Sequence changes to a minibinder against a eukaryotic peptidyl-prolyl cis-trans isomerase

The target is a peptidyl-prolyl cis-trans isomerase from a eukaryote.

Target sequence: MSNLYVTEPATNGKVIVDTTAGEIEVELWGKEAPKAVRNFLQLAMEGYYDGVIFHRIVPGFIIQTGDPTGTGTGGDSIYGEPFQDETHGRLRFNRRGLMGMANRGKRNTNTSQFFFTLDRADELTNKHTLFGRIQGDTIYNIGQLDIDEEERPKRQVLESAATG

Starting binder: MIPKISPETLEELYSFLLKFRRSKSNEDDDFVFMRIRIEWFEIKDEDLQKWFAIVLIQLLERAASEEADEEIKEEIIELIKKIYKQ

In silico complex, binder last:
């Protein structure tokens, strides 16, 4: 189905993801993905995400975060167990700047990890809950960080300090 | 029995809660870290709004029970009382 025929629904919530690389303004689809949005908001209010890194960076594809262990294997939902996918025909990973739930490679395994798209990622549509969209360039700047062979961010070299 | 809470009251409660959420000192590291703040929201879904309010009240009640400063504790208690006056 072509993007020309699908209009994104109205959002009903907004948050700021404040990072050391800048702010990410996020709009949430709480009607289309109520479980994912409730989980995200409550974890945010509890401080669960405070100090969490972007542990996986796939240039030109996604940046991934939301694991308090920083390993990629952790994270809990507010529901005490992994929770169901919430896909919607009007929400498709058809452009950059979209926010989705990471999972364990199978249906209904959402916990706390989420990602932002850096480009169109149609292969994620109907496999991952799409629950938000973003404004601004911060995610793309994060997507340019140096990474290792496991797509983890490297400790950054302070190049500007050497020149300034 | 959680009363219906206005968006302005939810914003006030959350802003107060943020005062007690300490930023981690890991800003000095070379990694990019996040801290999520709800600076503005318009929650139109009644069920989502109720859920948000329940969580905020629970977090404020926990903060009051753990707070050693009596002046701050009283401020939290007064905020909670405002909720039940609506």

Every structure and every binding effect described here was computed, not measured.

Round 1 combines F31Q, in a loop of the binder, with V55Y, on its second helix. Together they are predicted to make the binder bind the target much worse, so the starting design remains the parent. In that parent, F31 lies against P153, K154 and R155 of the target, while V55 rests on Q42 and M45. The variant's modelled placement is too uncertain to assign new contacts to either residue. Glutamine is polar where phenylalanine is greasy, which may cost packing at 31, but the two changes cannot be separated.

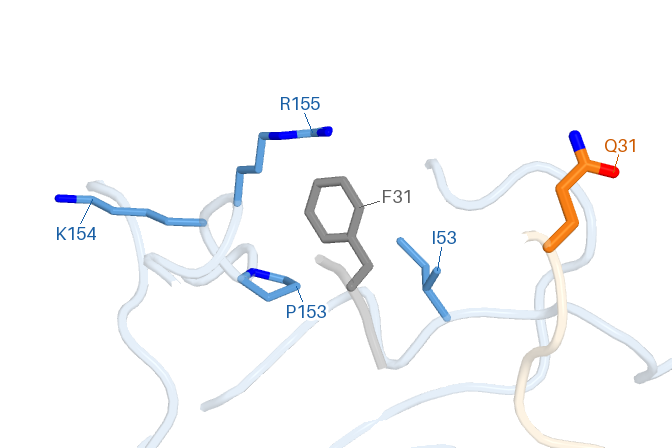
Close-up of F31Q laid onto the earlier design's pose, with the old side chain in gray, the new one in orange and target residues I53, P153, K154 and R155 in blue. In every panel, a dashed line is a polar contact in that particular model; a bond that most other predictions lack is treated as absent in the text.

Round 2 takes the same parent and makes two changes on the binder's first helix, Y14F and L17Q. In the computational screen this pair is predicted to weaken binding, and the parent is kept. Y14 packs on the target's M45, whereas F14 only grazes it. L17 has little contact with M45 to begin with; Q17 hydrogen-bonds to that residue's backbone. Elsewhere the binder's E39 gains backbone pairing with K14 and is no longer near the like-charged E23. These apparent gains do not rescue the pair, perhaps because a polar glutamine suits the greasy side chain of M45 poorly.

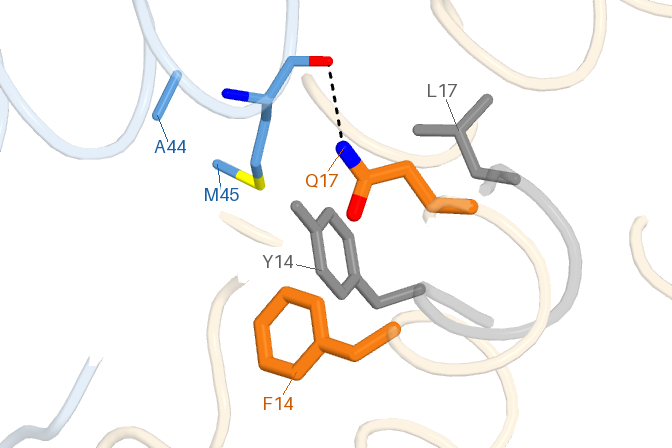
Close-up of Y14F and L17Q, with target residues A44 and M45.

Round 3 joins R37H, on the binder's first strand, to L59Y, on its second helix. Within the binder, this pair is predicted to decrease affinity for the target, and the parent again stands. R37 forms a salt bridge with the target's D18; H37 keeps a hydrogen bond and some packing there, but not the salt bridge. L59 covers M45 and E46, while Y59 keeps only E46. A likely reason is that histidine, mostly uncharged at neutral pH, answers an aspartate less strongly than arginine does, though L59Y may contribute as much.

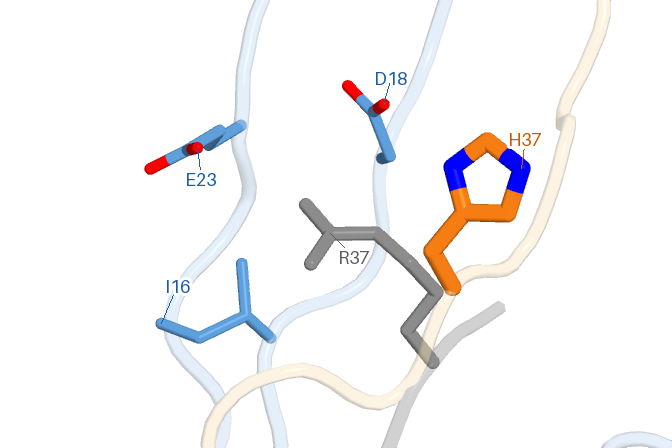
Close-up of R37H, with target residues I16, D18 and E23.

Round 4 pairs I36Y, on the first strand, with L59N, on the second helix. Against the target, this variant is expected to perform worse than the parent, which is retained. I36 sits among V17, F40, A44 and Y49 of the target, and L59 on M45 and E46. The model does not settle on a reliable arrangement for the variant, so its contacts cannot be read. Both changes bring polar groups to places where the parent uses hydrocarbon side chains, which plausibly hurts, but neither can be blamed alone.

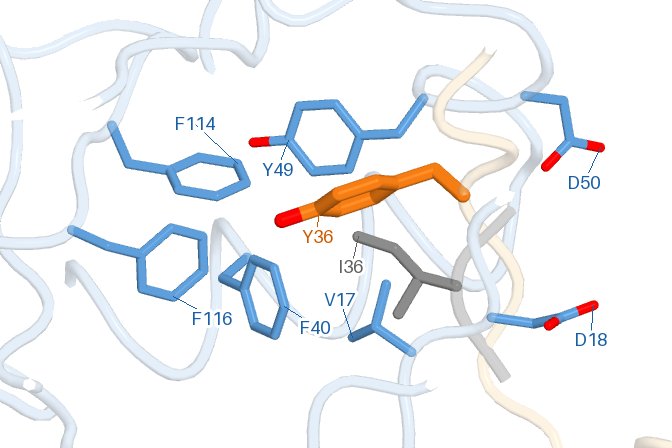
Close-up of I36Y, with target residues V17, D18, F40, Y49, D50, F114 and F116.

Round 5 makes two neighbouring changes in the loop before the first strand, F33G and M34I. The result is probably a better binder by prediction, and both changes are carried forward into a new parent. F33 had hydrogen-bonded through its backbone to T20 and packed on G51 and I53; G33 makes only light contacts in that area. M34 had reached T19, Y49, V52, F54, T65 and F114. I34 keeps the first four, adds V17, and preserves the backbone pairing with G51 and V52. E39 also gains backbone pairing with K14. A compact, branched isoleucine may suit this greasy site, but the glycine's share is unknown.

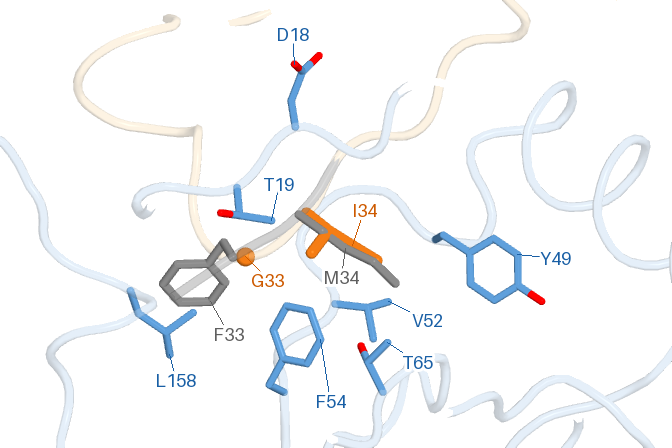
Close-up of F33G and M34I, with target residues D18, T19, Y49, V52, F54, T65 and L158.

Round 6 changes two arginines on the first strand of the new parent, R35D and R37D. With both applied, contact with the target should weaken, according to the prediction, and the parent is unchanged. R37 pairs with the target's D18 and E23; D37 sits near D18 with the same negative charge. D35 likewise lies close to D50. Both positions keep their backbone hydrogen bonds to the target, so the probable cause is charge: aspartate facing aspartate repels. How much each change costs is not resolved.

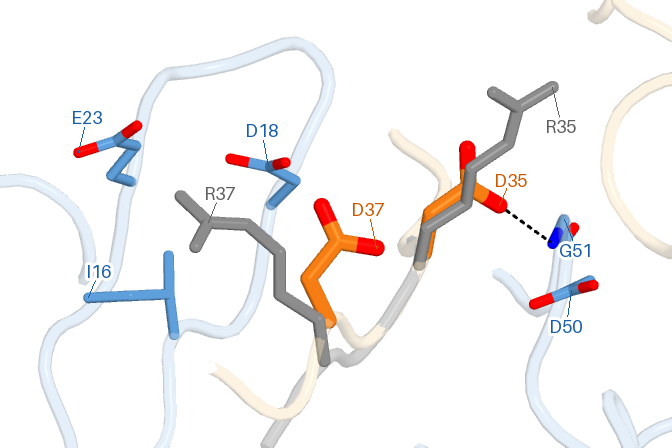
Close-up of R35D and R37D, with target residues I16, D18, E23, D50 and G51.

Round 7 combines I34L with W40E, a loop change just beyond the first strand. The pair is predicted to make the binder bind the target much worse, so neither change is kept. L34 retains V17, Y49 and the backbone pairing with G51 and V52, and touches F114, but loses side-chain packing on T19, V52 and F54. W40 had packed on N12 and G13 and paired through its backbone with K14; E40 offers K14 a salt bridge instead. E39's contacts with K14 disappear too. The new salt bridge probably does not repay the lost packing and backbone pairing.

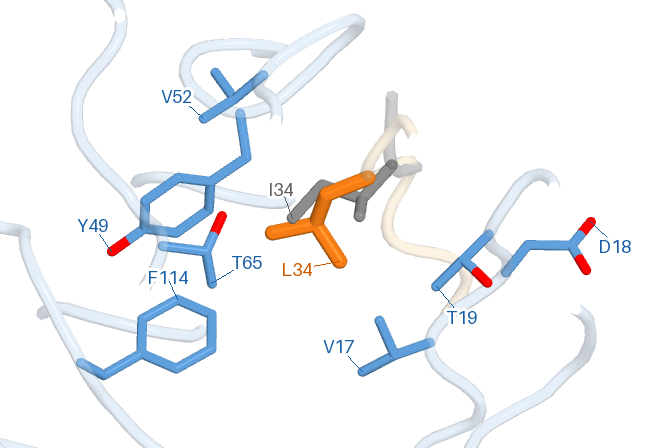
Close-up of I34L, with target residues V17, D18, T19, Y49, V52, T65 and F114.

Round 8 tests a single loop change, F31W. In the computational screen it is predicted to weaken binding, and F31 stays. In the present parent F31 packs on D18 and T19, having moved from its original neighbours. W31 leaves both and packs on I53. The larger indole may simply not fit where the phenyl ring sits.

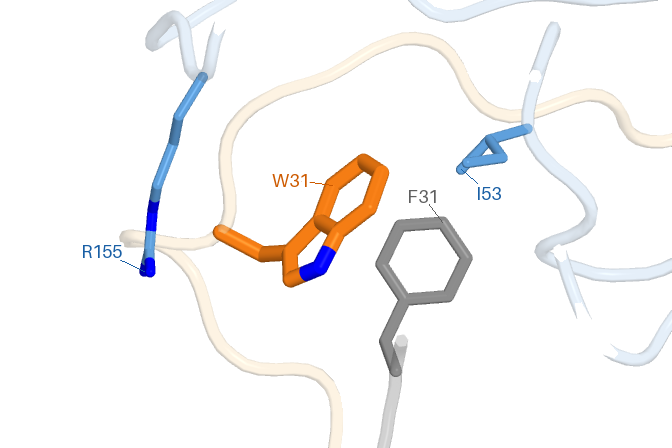
Close-up of F31W with the old binder laid onto the new pose, showing target residues I53 and R155.

Round 9 makes two changes on the second helix, F52E and L59Y. Within the binder, they are predicted to decrease affinity for the target by a large margin, and the parent is retained. F52 packs on M45, and L59 on M45 and E46. No dependable placement emerges for the variant. Replacing a greasy ring with a charged glutamate beside methionine is a plausible cause, although L59Y is present as well.

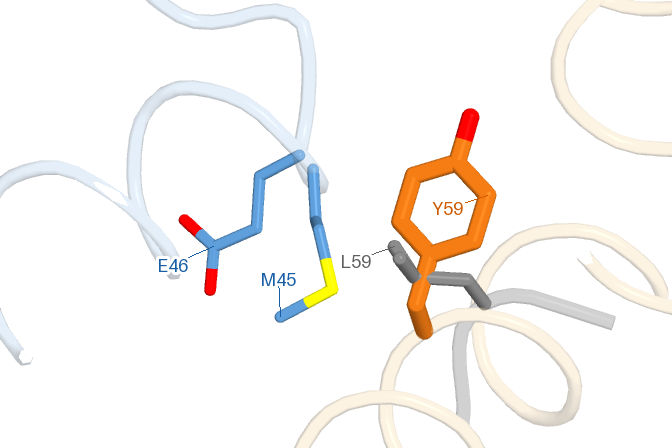
Close-up of L59Y, with target residues M45 and E46.

Round 10 returns to the loop with F31Y alone. Against the target, the variant is expected to perform worse than the parent, which stands. Y31 gives up D18 and T19 for I53, just as W31 does. Since tyrosine is phenylalanine plus a hydroxyl, even that small polar addition seems unwelcome here.

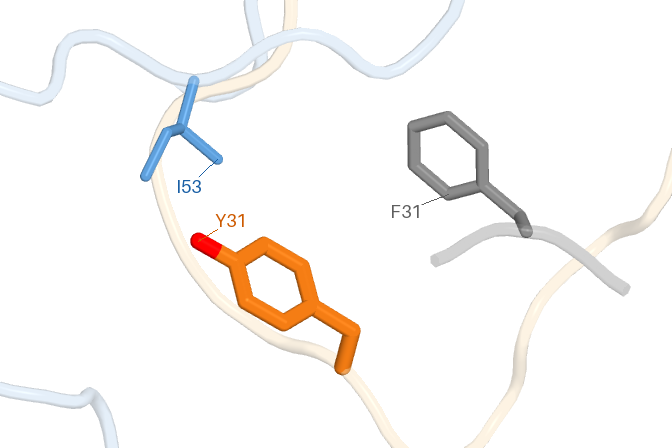
Close-up of F31Y with the old binder laid onto the new pose, showing target residue I53.

Round 11 tests I36Y by itself. It is probably a worse binder by prediction, and I36 is kept. I36 packs on V15, V17, F40, A44 and Y49. In the variant the whole pose shifts: Y36 contacts V17, T19, Y49, V52, F54, T65 and F114, while I34 loses V17 and its backbone pairing with G51 and V52. More neighbours do not mean a better fit; tyrosine is probably too bulky for the place isoleucine fills.

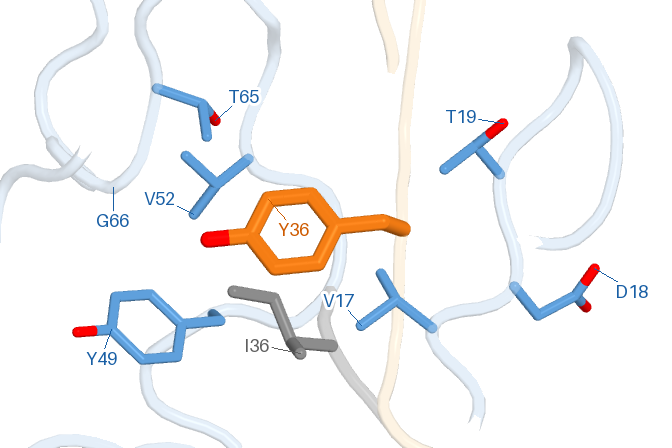
Close-up of I36Y with the old binder laid onto the new pose, showing target residues V17, D18, T19, Y49, V52, T65 and G66.

Round 12 introduces two acidic residues, V32D in the loop and I54E on the second helix. With both applied, contact with the target should strengthen, according to the prediction, and both are carried forward. The contacts do not explain why. V32 packs on L158, whereas D32 only brushes T20 and I53, and residue 54 has no steady target contact before or after.

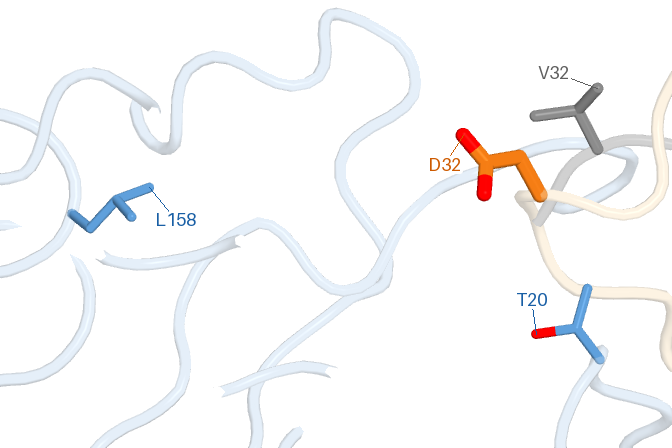
Close-up of V32D, with target residues T20 and L158.

Round 13 pairs F31L with D47S, on the second helix. Together they are predicted to make the binder bind the target much worse, and the parent remains. F31 now packs on T19 and T20; L31 holds no steady contact. S47 merely skims R38, and D47 had no lasting contact. R21 gains a salt bridge with D50, evidently not enough to compensate. Leucine lacks the flat ring of phenylalanine, which may matter, but D47S clouds the comparison.

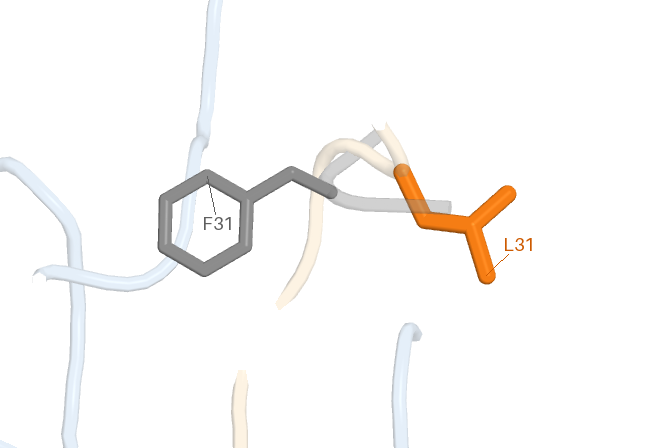
Close-up of F31L with the old binder laid onto the new pose; no target residue is close enough to be drawn.

Round 14 makes one conservative change on the second helix, R62K. In the computational screen it is predicted to strengthen binding, and K62 is carried forward. Neither side chain touches the target, and the positive charge is preserved. Elsewhere L17 gains M45, R21 gains a salt bridge with D50, and I38 gains V15, while Y14 loses M45 and W40 loses N12 and G13. Nothing in these contacts shows how residue 62 would cause such shifts.

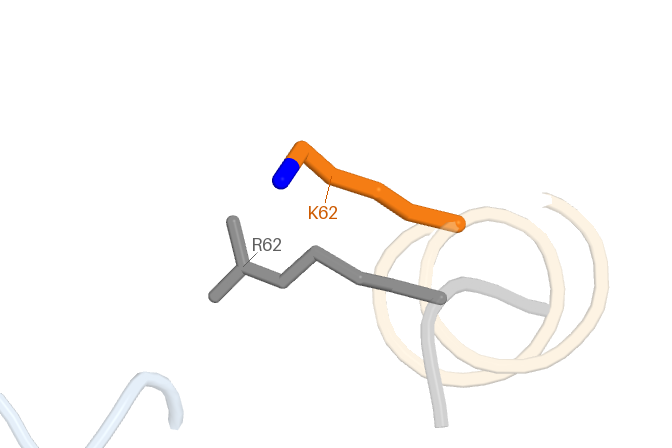
Close-up of R62K; no target residue is close enough to be drawn.

Round 15 changes one residue on the second helix, W51M. Within the binder, it is predicted to decrease affinity for the target by a large margin, and W51 is kept. W51 spreads over R38, L41, Q42 and M45; M51 keeps only R38 and Q42. L17 also loses M45. The likeliest reason is size: methionine cannot cover the surface that the broad indole does.

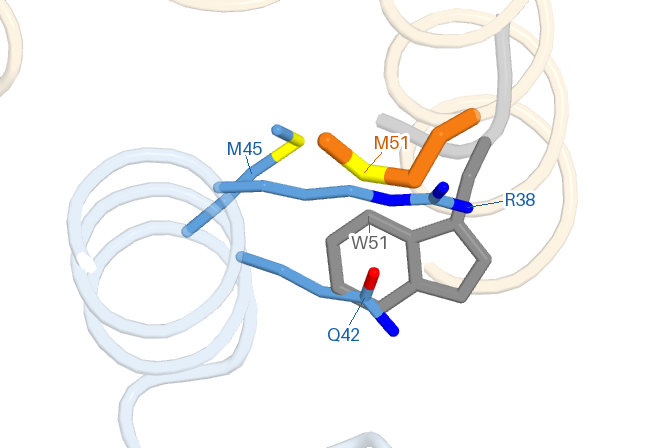
Close-up of W51M with the old binder laid onto the new pose, showing target residues R38, Q42 and M45.

The best design is therefore the parent from round 14, carrying F33G, M34I, V32D, I54E and R62K. It is predicted to bind far better than the starting design, though whether it binds at all is unknown.

Final binder: MIPKISPETLEELYSFLLKFRRSKSNEDDDFDGIRIRIEWFEIKDEDLQKWFAEVLIQLLEKAASEEADEEIKEEIIELIKKIYKQ

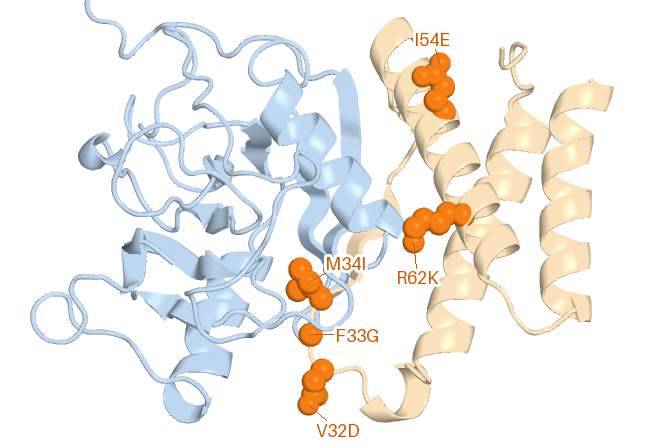
The whole final complex, with the target in pale blue, the binder in pale orange and the side chains that differ from the start as orange spheres.

The predictions favor a binder that meets this target in two ways. Its first strand and the loop before it run along the target's V15 to D18 and G51 to V52, pairing backbone to backbone. There, position 36 favors isoleucine, with tyrosine worse both alone and in combination. Position 34 seems to favor isoleucine over methionine or leucine, though each comparison included a second change. Position 37 favors arginine, facing D18 and E23; acidic residues at 35 and 37 are best avoided near the target's own acids. Position 31 favors phenylalanine: tyrosine and tryptophan each do worse alone, and glutamine and leucine do worse in company.

The second helix covers the target's R38, L41, Q42 and M45, and wants broad, greasy side chains. W51 has the clearest support, since its loss alone is costly. F52, V55 and L59 look worth keeping, but they were changed only alongside other residues. Away from the steady contacts, acidic residues at 32 and 54 together, and lysine at 62, are favored for reasons the contacts leave open. A new salt bridge or a longer list of neighbours is no guarantee of improvement if the packing and backbone pairing around it are lost.